Editing a nanobody against a DUF4440 protein

The target is a DUF4440 domain-containing protein from Gammaproteobacteria: MSEILESEIREQEDNLRRAMLSSDIARLDQALAENLIFTNHLGQRVDKCMDLEAHKAGLLRLTSIELSGQRILVSGQNTAVVSVKADIEGTYSGHPAGGRFAFTRVWSKDSGQWQVIAAHSGIVA

The starting nanobody is: QVQLVESGGGLVQAGGSLRLSCAASGNFYFDNTIGWYRQTPGSQRELVATIRNSIYFPAGNTNYVDSVKGRFTISGDNAKNTVYLQMSSLKPEDTAVYYCNLRTFNIVRREEYDYWGQGTQVTVSS

Computed backbone of the complex, before any changes:
């Protein structure tokens, strides 16, 4: 049922949030597909390697991620789309950083586990 | 290749205003800092103002040299890849060639790139 799949995706989203907060490279590596397409708020393409390196090098350190307005659209048995707002705090390159964002993420289970295959981040004014 | 094109310079009376624009073409990597520098003959280029962007967070960190604080404002337009320097209460001492600078960072290669515009003359008359 889509309720079960929806519950799985809520859990995956929370696991992702926790991995970002702890800069848990192994969990981030598991959650992100090798062919991830991430388009950021500047329209730039950010791949998995760039994203993992930002955490690994200590450039990106998040101290708070508060989610709101989560919507989940399950498509078939192996695909889900998430729309969510996030209030984020942390540091980037040693400077205070943060903001309010809207994310769209596409999750796929085709690999045998849920992974993010696409994402877009936008700034909420 | 990244190219920077400045515009908006010119002659203005003391107390007047000008808005400089720096339009960037090409792809920017990861982090970038766009800034304005100025130079008079016989002197080194002086930092005027910077605005910093990152691949995750919107532009938020601006920095100004003390002599322009309260008079100049740097801002960006991400949709146009353009940075502006709004100059107000201009003084003869602000007369200089103004250069746009872009520093951009490739986090994967851990490489920094530095690009300069050709400059635009600002002349403030008494």

Residues are numbered sequentially along each chain, not by an antibody scheme. All structures and binding outcomes here are computed, and none has been tested by experiment.

The site spans strands, loops and a helix. In the nanobody's CDR2 loop, F57 nestles among target L60, I88, Y92, A97, G98 and F101, while Y56 hydrogen bonds to target D51. CDR1 reaches target Q44, M50 and Y92, and CDR3 lies against the helix, where binder R110 forms a salt bridge with target E53. Each design is built from and compared with the reference, the best design so far, initially this nanobody.

1. Y56K is predicted to weaken binding. The tyrosine bonds to target D51 and rests against A54, L60 and Y92. Lysine could pair with the aspartate but lacks a broad ring, which may be the problem. The variant has no reliable pose to check this against.

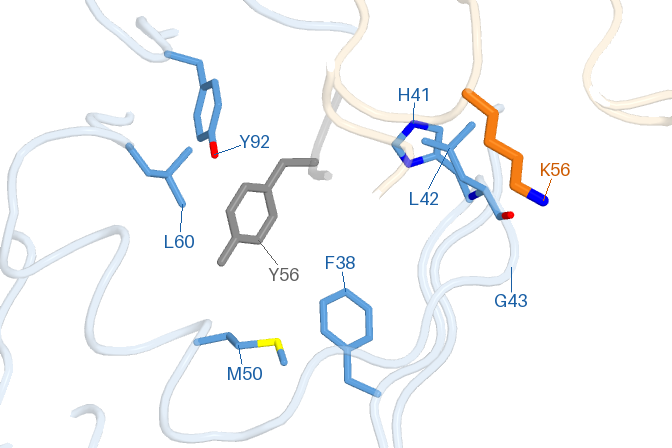
Y56K overlaid on the reference pose near target L60 and Y92, with the old side chain gray, the new one orange and target residues blue. Each close-up shows one of several predicted models, with close polar atoms joined by dashes; some don't hold up in repeat predictions, and the text doesn't count them.

2. D31Y, F57L and R110Y together rank worse. They remove the side chain that hydrogen bonds to target Y92, the ring in the hydrophobic pocket and the charge facing target E53. The complex cannot be placed with confidence, and any of these losses could matter.

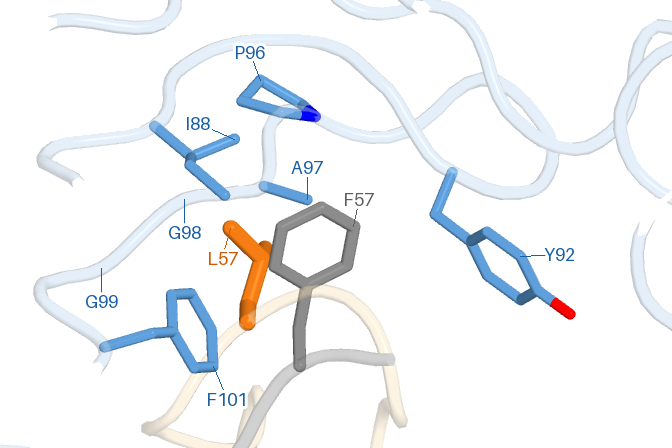
F57L on the reference pose, beside target I88, Y92 and F101.

3. F30I, D31Q and S54Y are disfavored by the calculation. In the reference, binder F30 touches target M50, while binder D31 and S54 meet target Y92. A tyrosine replacing the small serine might crowd that spot, but the pose is uncertain and the edits cannot be separated.

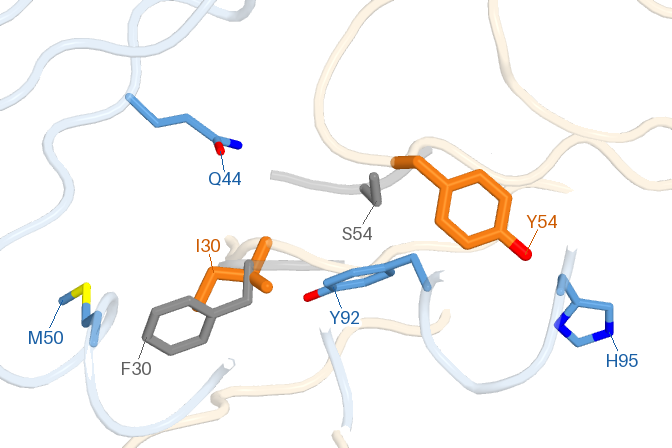
S54Y and F30I on the reference pose, with target M50 and Y92.

4. With Y29N, I55N and Y56F, predicted binding is reduced. Binder Y29 has no steady contact to lose, and I55 has a backbone hydrogen bond to target N40. Phenylalanine at 56 lacks the hydroxyl to bond with target D51, a plausible cost, though no dependable pose emerges.

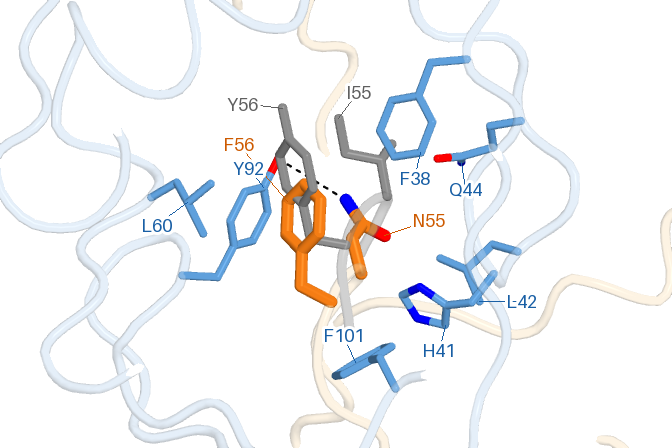
Y56F and I55N near target F38, H41, L60 and Y92.

5. Y56I is predicted to diminish binding. Its new contacts are unresolved, but isoleucine offers neither ring nor hydroxyl. Hydrophobicity alone seems insufficient beside target D51, L60 and Y92.

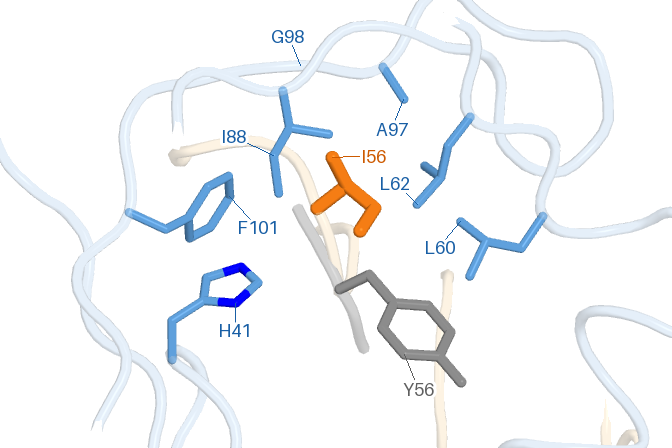
Y56I with target H41, L60, I88 and F101.

6. Y29D is predicted to strengthen binding greatly. Where the tyrosine has no steady partner, aspartate sits against target Q44 and R45 and hydrogen bonds to the R45 backbone. A short carboxylate probably suits this strand because it can accept a bond from the main chain. Elsewhere, binder F30 and S54 gain backbone hydrogen bonds to target Q44 and H41, respectively, and binder N53 meets target L42. This becomes the reference.

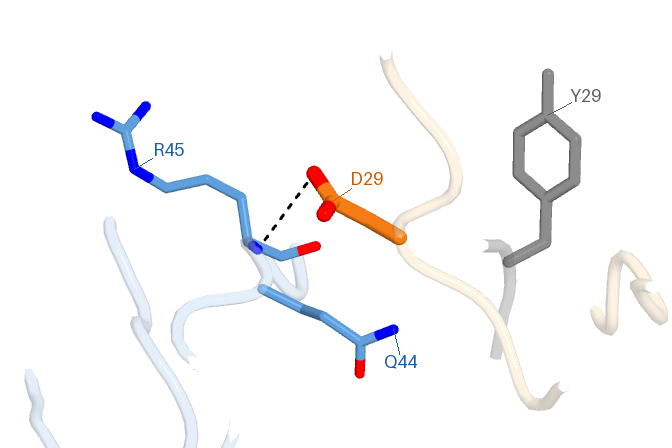
Y29D beside target Q44 and R45.

7. F30T, Y56N and P58Q rank far worse. Polar side chains replace rings that contact target M50, L60, Y92, F101 and I123. Lost hydrophobic packing is a reasonable explanation, although the binding geometry is unclear.

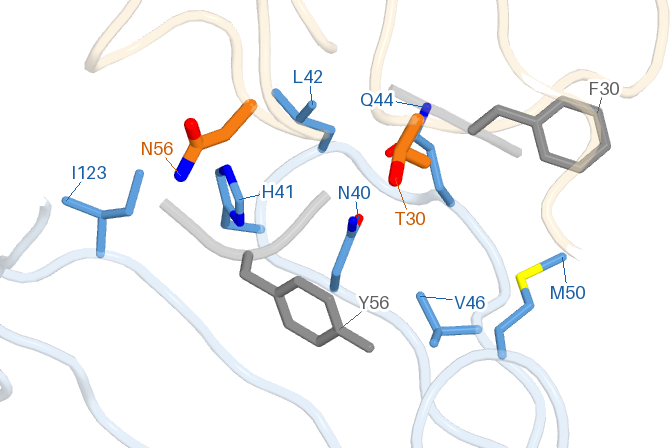
Y56N and F30T on the reference pose, near target H41, Q44 and M50.

8. D29S, I107D and R110T sharply reduce predicted binding. The aspartate at target R45 goes, as does the salt bridge to target E53. Binder I107 lies against target E53 and L59, so an acid there might be repelled. Without a trustworthy pose, this remains conjecture.

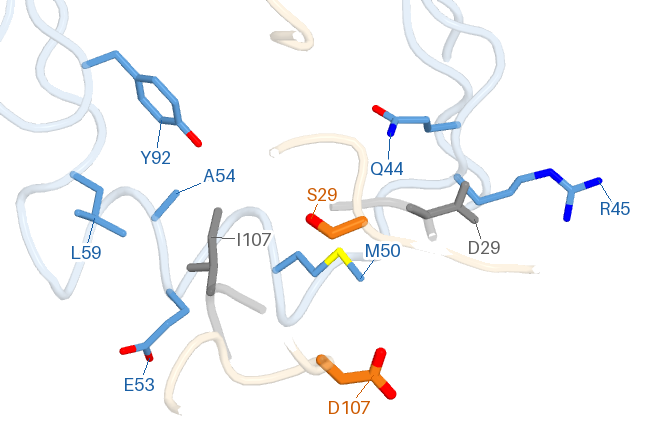
I107D and D29S on the reference pose, with target R45, E53 and L59.

9. F28L, D29Y and Y56H are strongly disfavored. Restoring Y29 undoes the gain at target Q44 and R45, which could explain much of the drop. The other edits alter residues bonded to target Q44 and D51, but their share is unknown, as is the new pose.

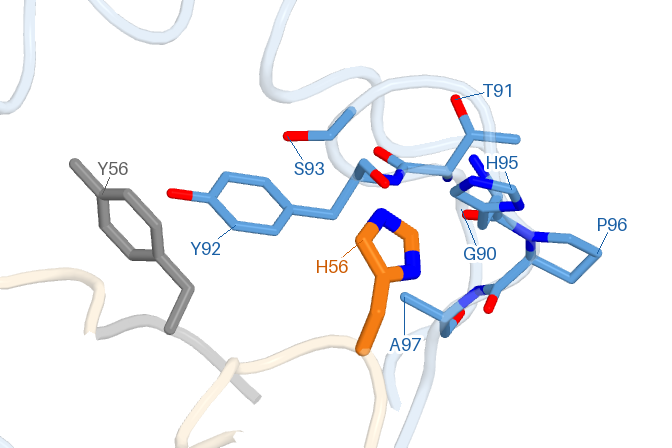
Y56H on the reference pose, near target Y92, H95 and A97.

10. D29G, D31Y and I107R are predicted to weaken binding substantially. The aspartates bonded to target R45 and Y92 disappear, and a long, charged side chain replaces the isoleucine beside target L59. No convincing pose results, and each change is a possible cause.

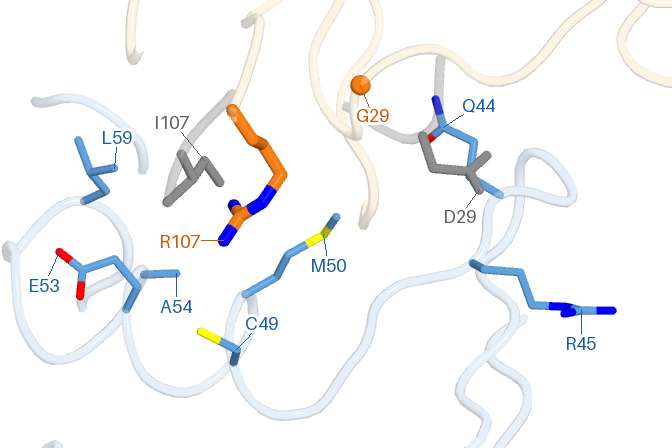
I107R and D29G on the reference pose, beside target Q44, R45, E53 and L59.

11. For D31N, Y56G and R110F, predicted binding is much reduced. Glycine leaves no side chain to reach target D51 or L60, and phenylalanine cannot form a salt bridge with target E53. Those changes look harsher than the asparagine beside target Y92, but the structure is too uncertain to tell.

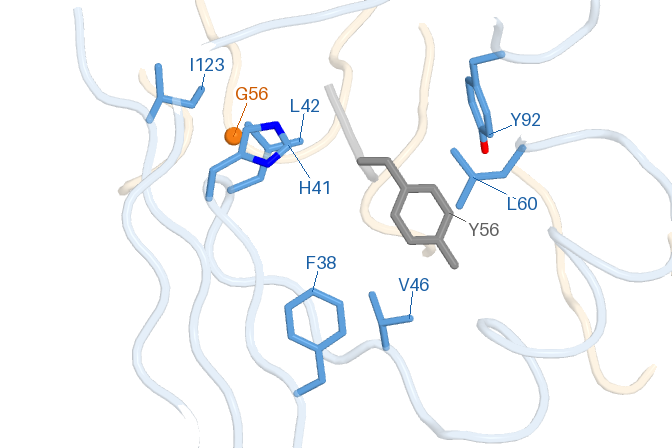
Y56G on the reference pose, with target F38, L60 and Y92.

12. R52E, S54N and I55L are predicted to boost binding. Binder position 52 gives up a marginal contact with target S93. Position 54 stays against target Y92 but loses its backbone hydrogen bond to target H41. Leucine at 55 keeps the backbone bond to target N40 and the contact with V46, and also reaches Q44. A better fit there may help, though no edit is isolated. All three carry forward.

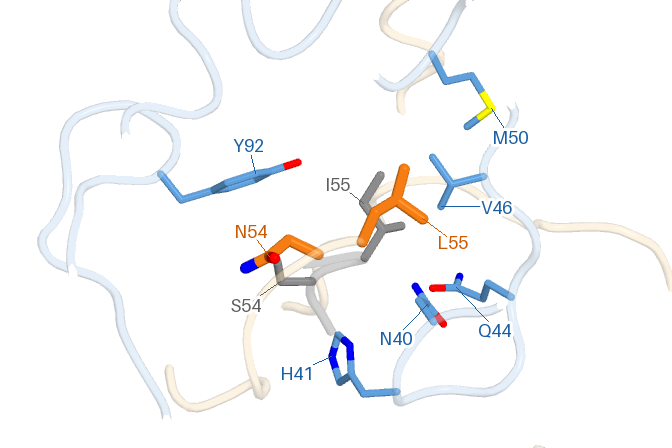
I55L and S54N among target N40, Q44, V46 and Y92.

13. F30Y, T104L and N106D rank better. Binder position 30 loses its packing against target M50 and its backbone bond to target Q44, which it now only grazes. Positions 104 and 106 have no steady contact before or after, while framework N61 gains one with target H95. The contacts do not readily explain the improvement. These edits join the reference.

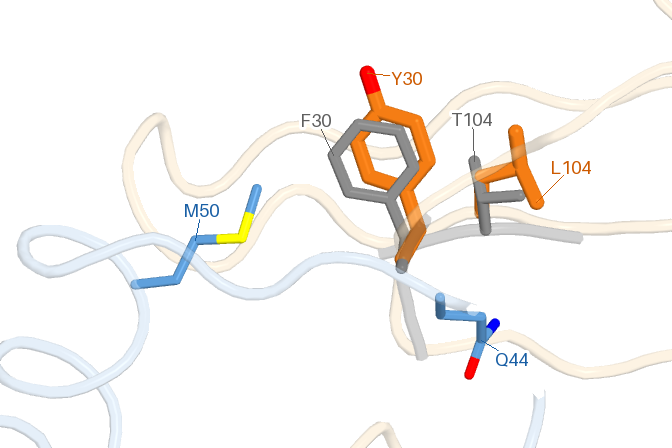
F30Y and T104L, with target Q44 and M50.

14. F57Y is disfavored by the calculation. The ring stays among target L60, L62, I88, A97, G98 and F101 but loses Y92, while binder Y56 picks up target F38. The only chemical difference is a hydroxyl, which this largely nonpolar pocket probably accommodates poorly.

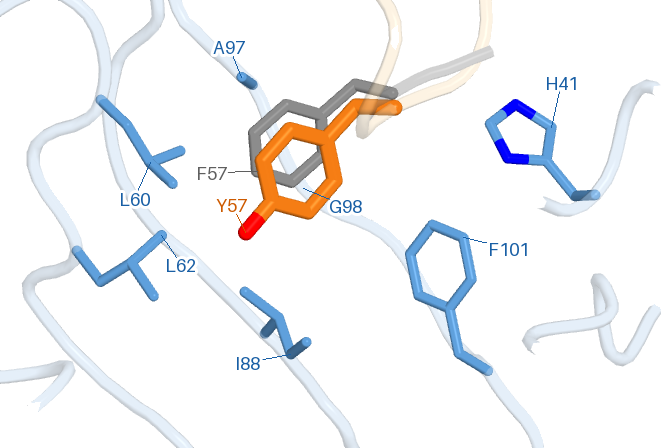
F57Y among target L60, L62, I88 and F101.

15. Y56R, F57Y and P58L are predicted to diminish binding greatly. Arginine forms a salt bridge with target D51 and touches F38 and L60, but loses A54 and Y92. The new tyrosine gives up target Y92 and A97, gaining F103 and a backbone bond with G98. Leucine trades target F101 and I123 for A97 and a backbone bond to H41. Other contacts appear, but framework N61 and N78 lose theirs. The new bonds apparently cannot repay the disturbed packing.

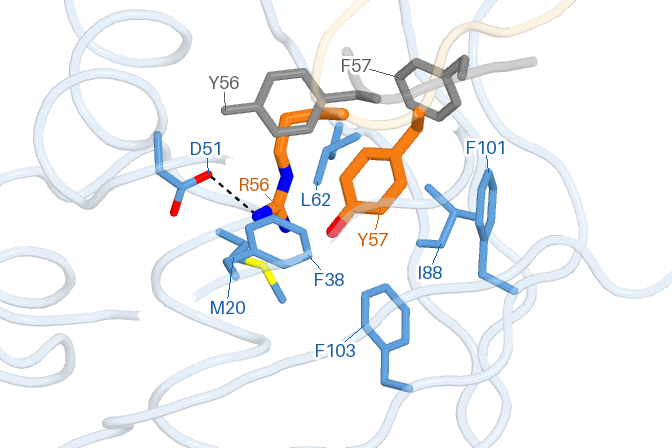
F57Y and Y56R with target F38, D51, F101 and F103.

16. N54V, F57I and R110Y rank far worse. They change a neighbor of target Y92, take the aromatic ring out of the pocket and remove the charge paired with target E53. Poorer pocket filling and the lost salt bridge are plausible causes, but the new contacts cannot be assigned reliably.

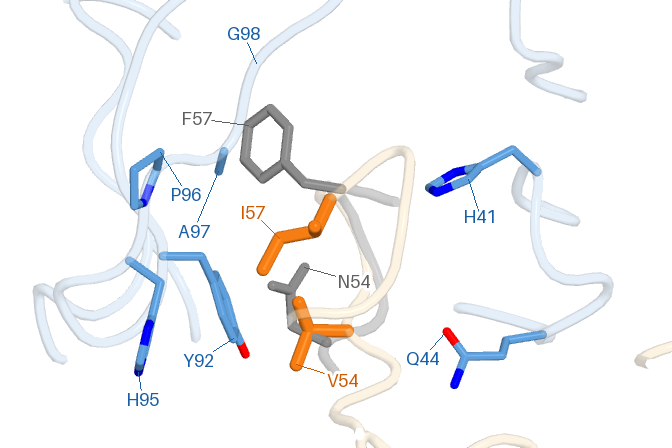
F57I and N54V near target H41, Y92, A97 and G98.

17. F28H leaves predicted binding essentially unchanged. Both residues make a backbone hydrogen bond to target Q44, which probably depends little on the type of ring. The reference keeps F28.

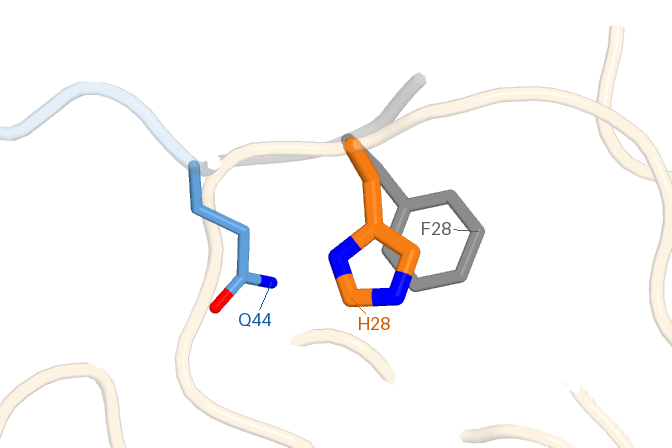
F28H beside target Q44.

The best overall is design 13, which ranks far better than the start and carries Y29D, F30Y, R52E, S54N, I55L, T104L and N106D.

Its sequence is: QVQLVESGGGLVQAGGSLRLSCAASGNFDYDNTIGWYRQTPGSQRELVATIENNLYFPAGNTNYVDSVKGRFTISGDNAKNTVYLQMSSLKPEDTAVYYCNLRLFDIVRREEYDYWGQGTQVTVSS

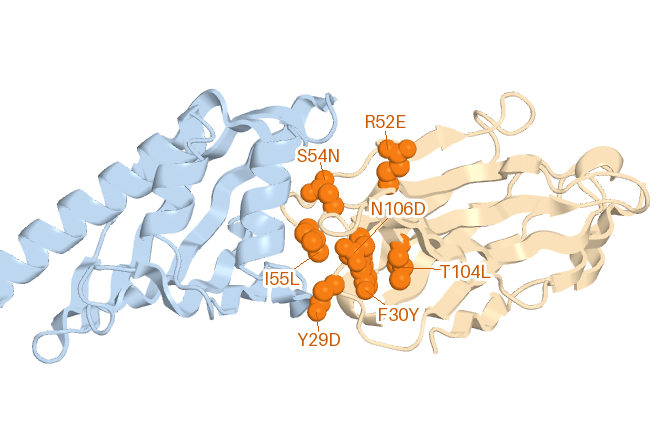
The final complex, with the target pale blue, the binder pale orange and side chains that differ from the start as orange spheres.

The predictions favor a binder built around Y56, F57 and P58. Tyrosine at 56 combines ring packing with a hydrogen bond to target D51, phenylalanine at 57 occupies the nonpolar pocket, and proline at 58 covers target F101 and I123. Aspartate at binder 29, bonded to the target R45 backbone, is the clearest single gain.

Around that core, the favored designs keep an acid at 31 for target Y92, hydrophobic residues at 107 and 108 for the helix, and arginine at 110 for target E53, and the best has leucine at 55 against target Q44 and V46. The evidence here, as for P58, is less direct, since these positions change only in groups and V108 is never edited. The calculations argue against adding a hydroxyl at 57, replacing Y56 or giving up D29, and a new salt bridge is no assurance of stronger predicted binding when packing is lost along the way.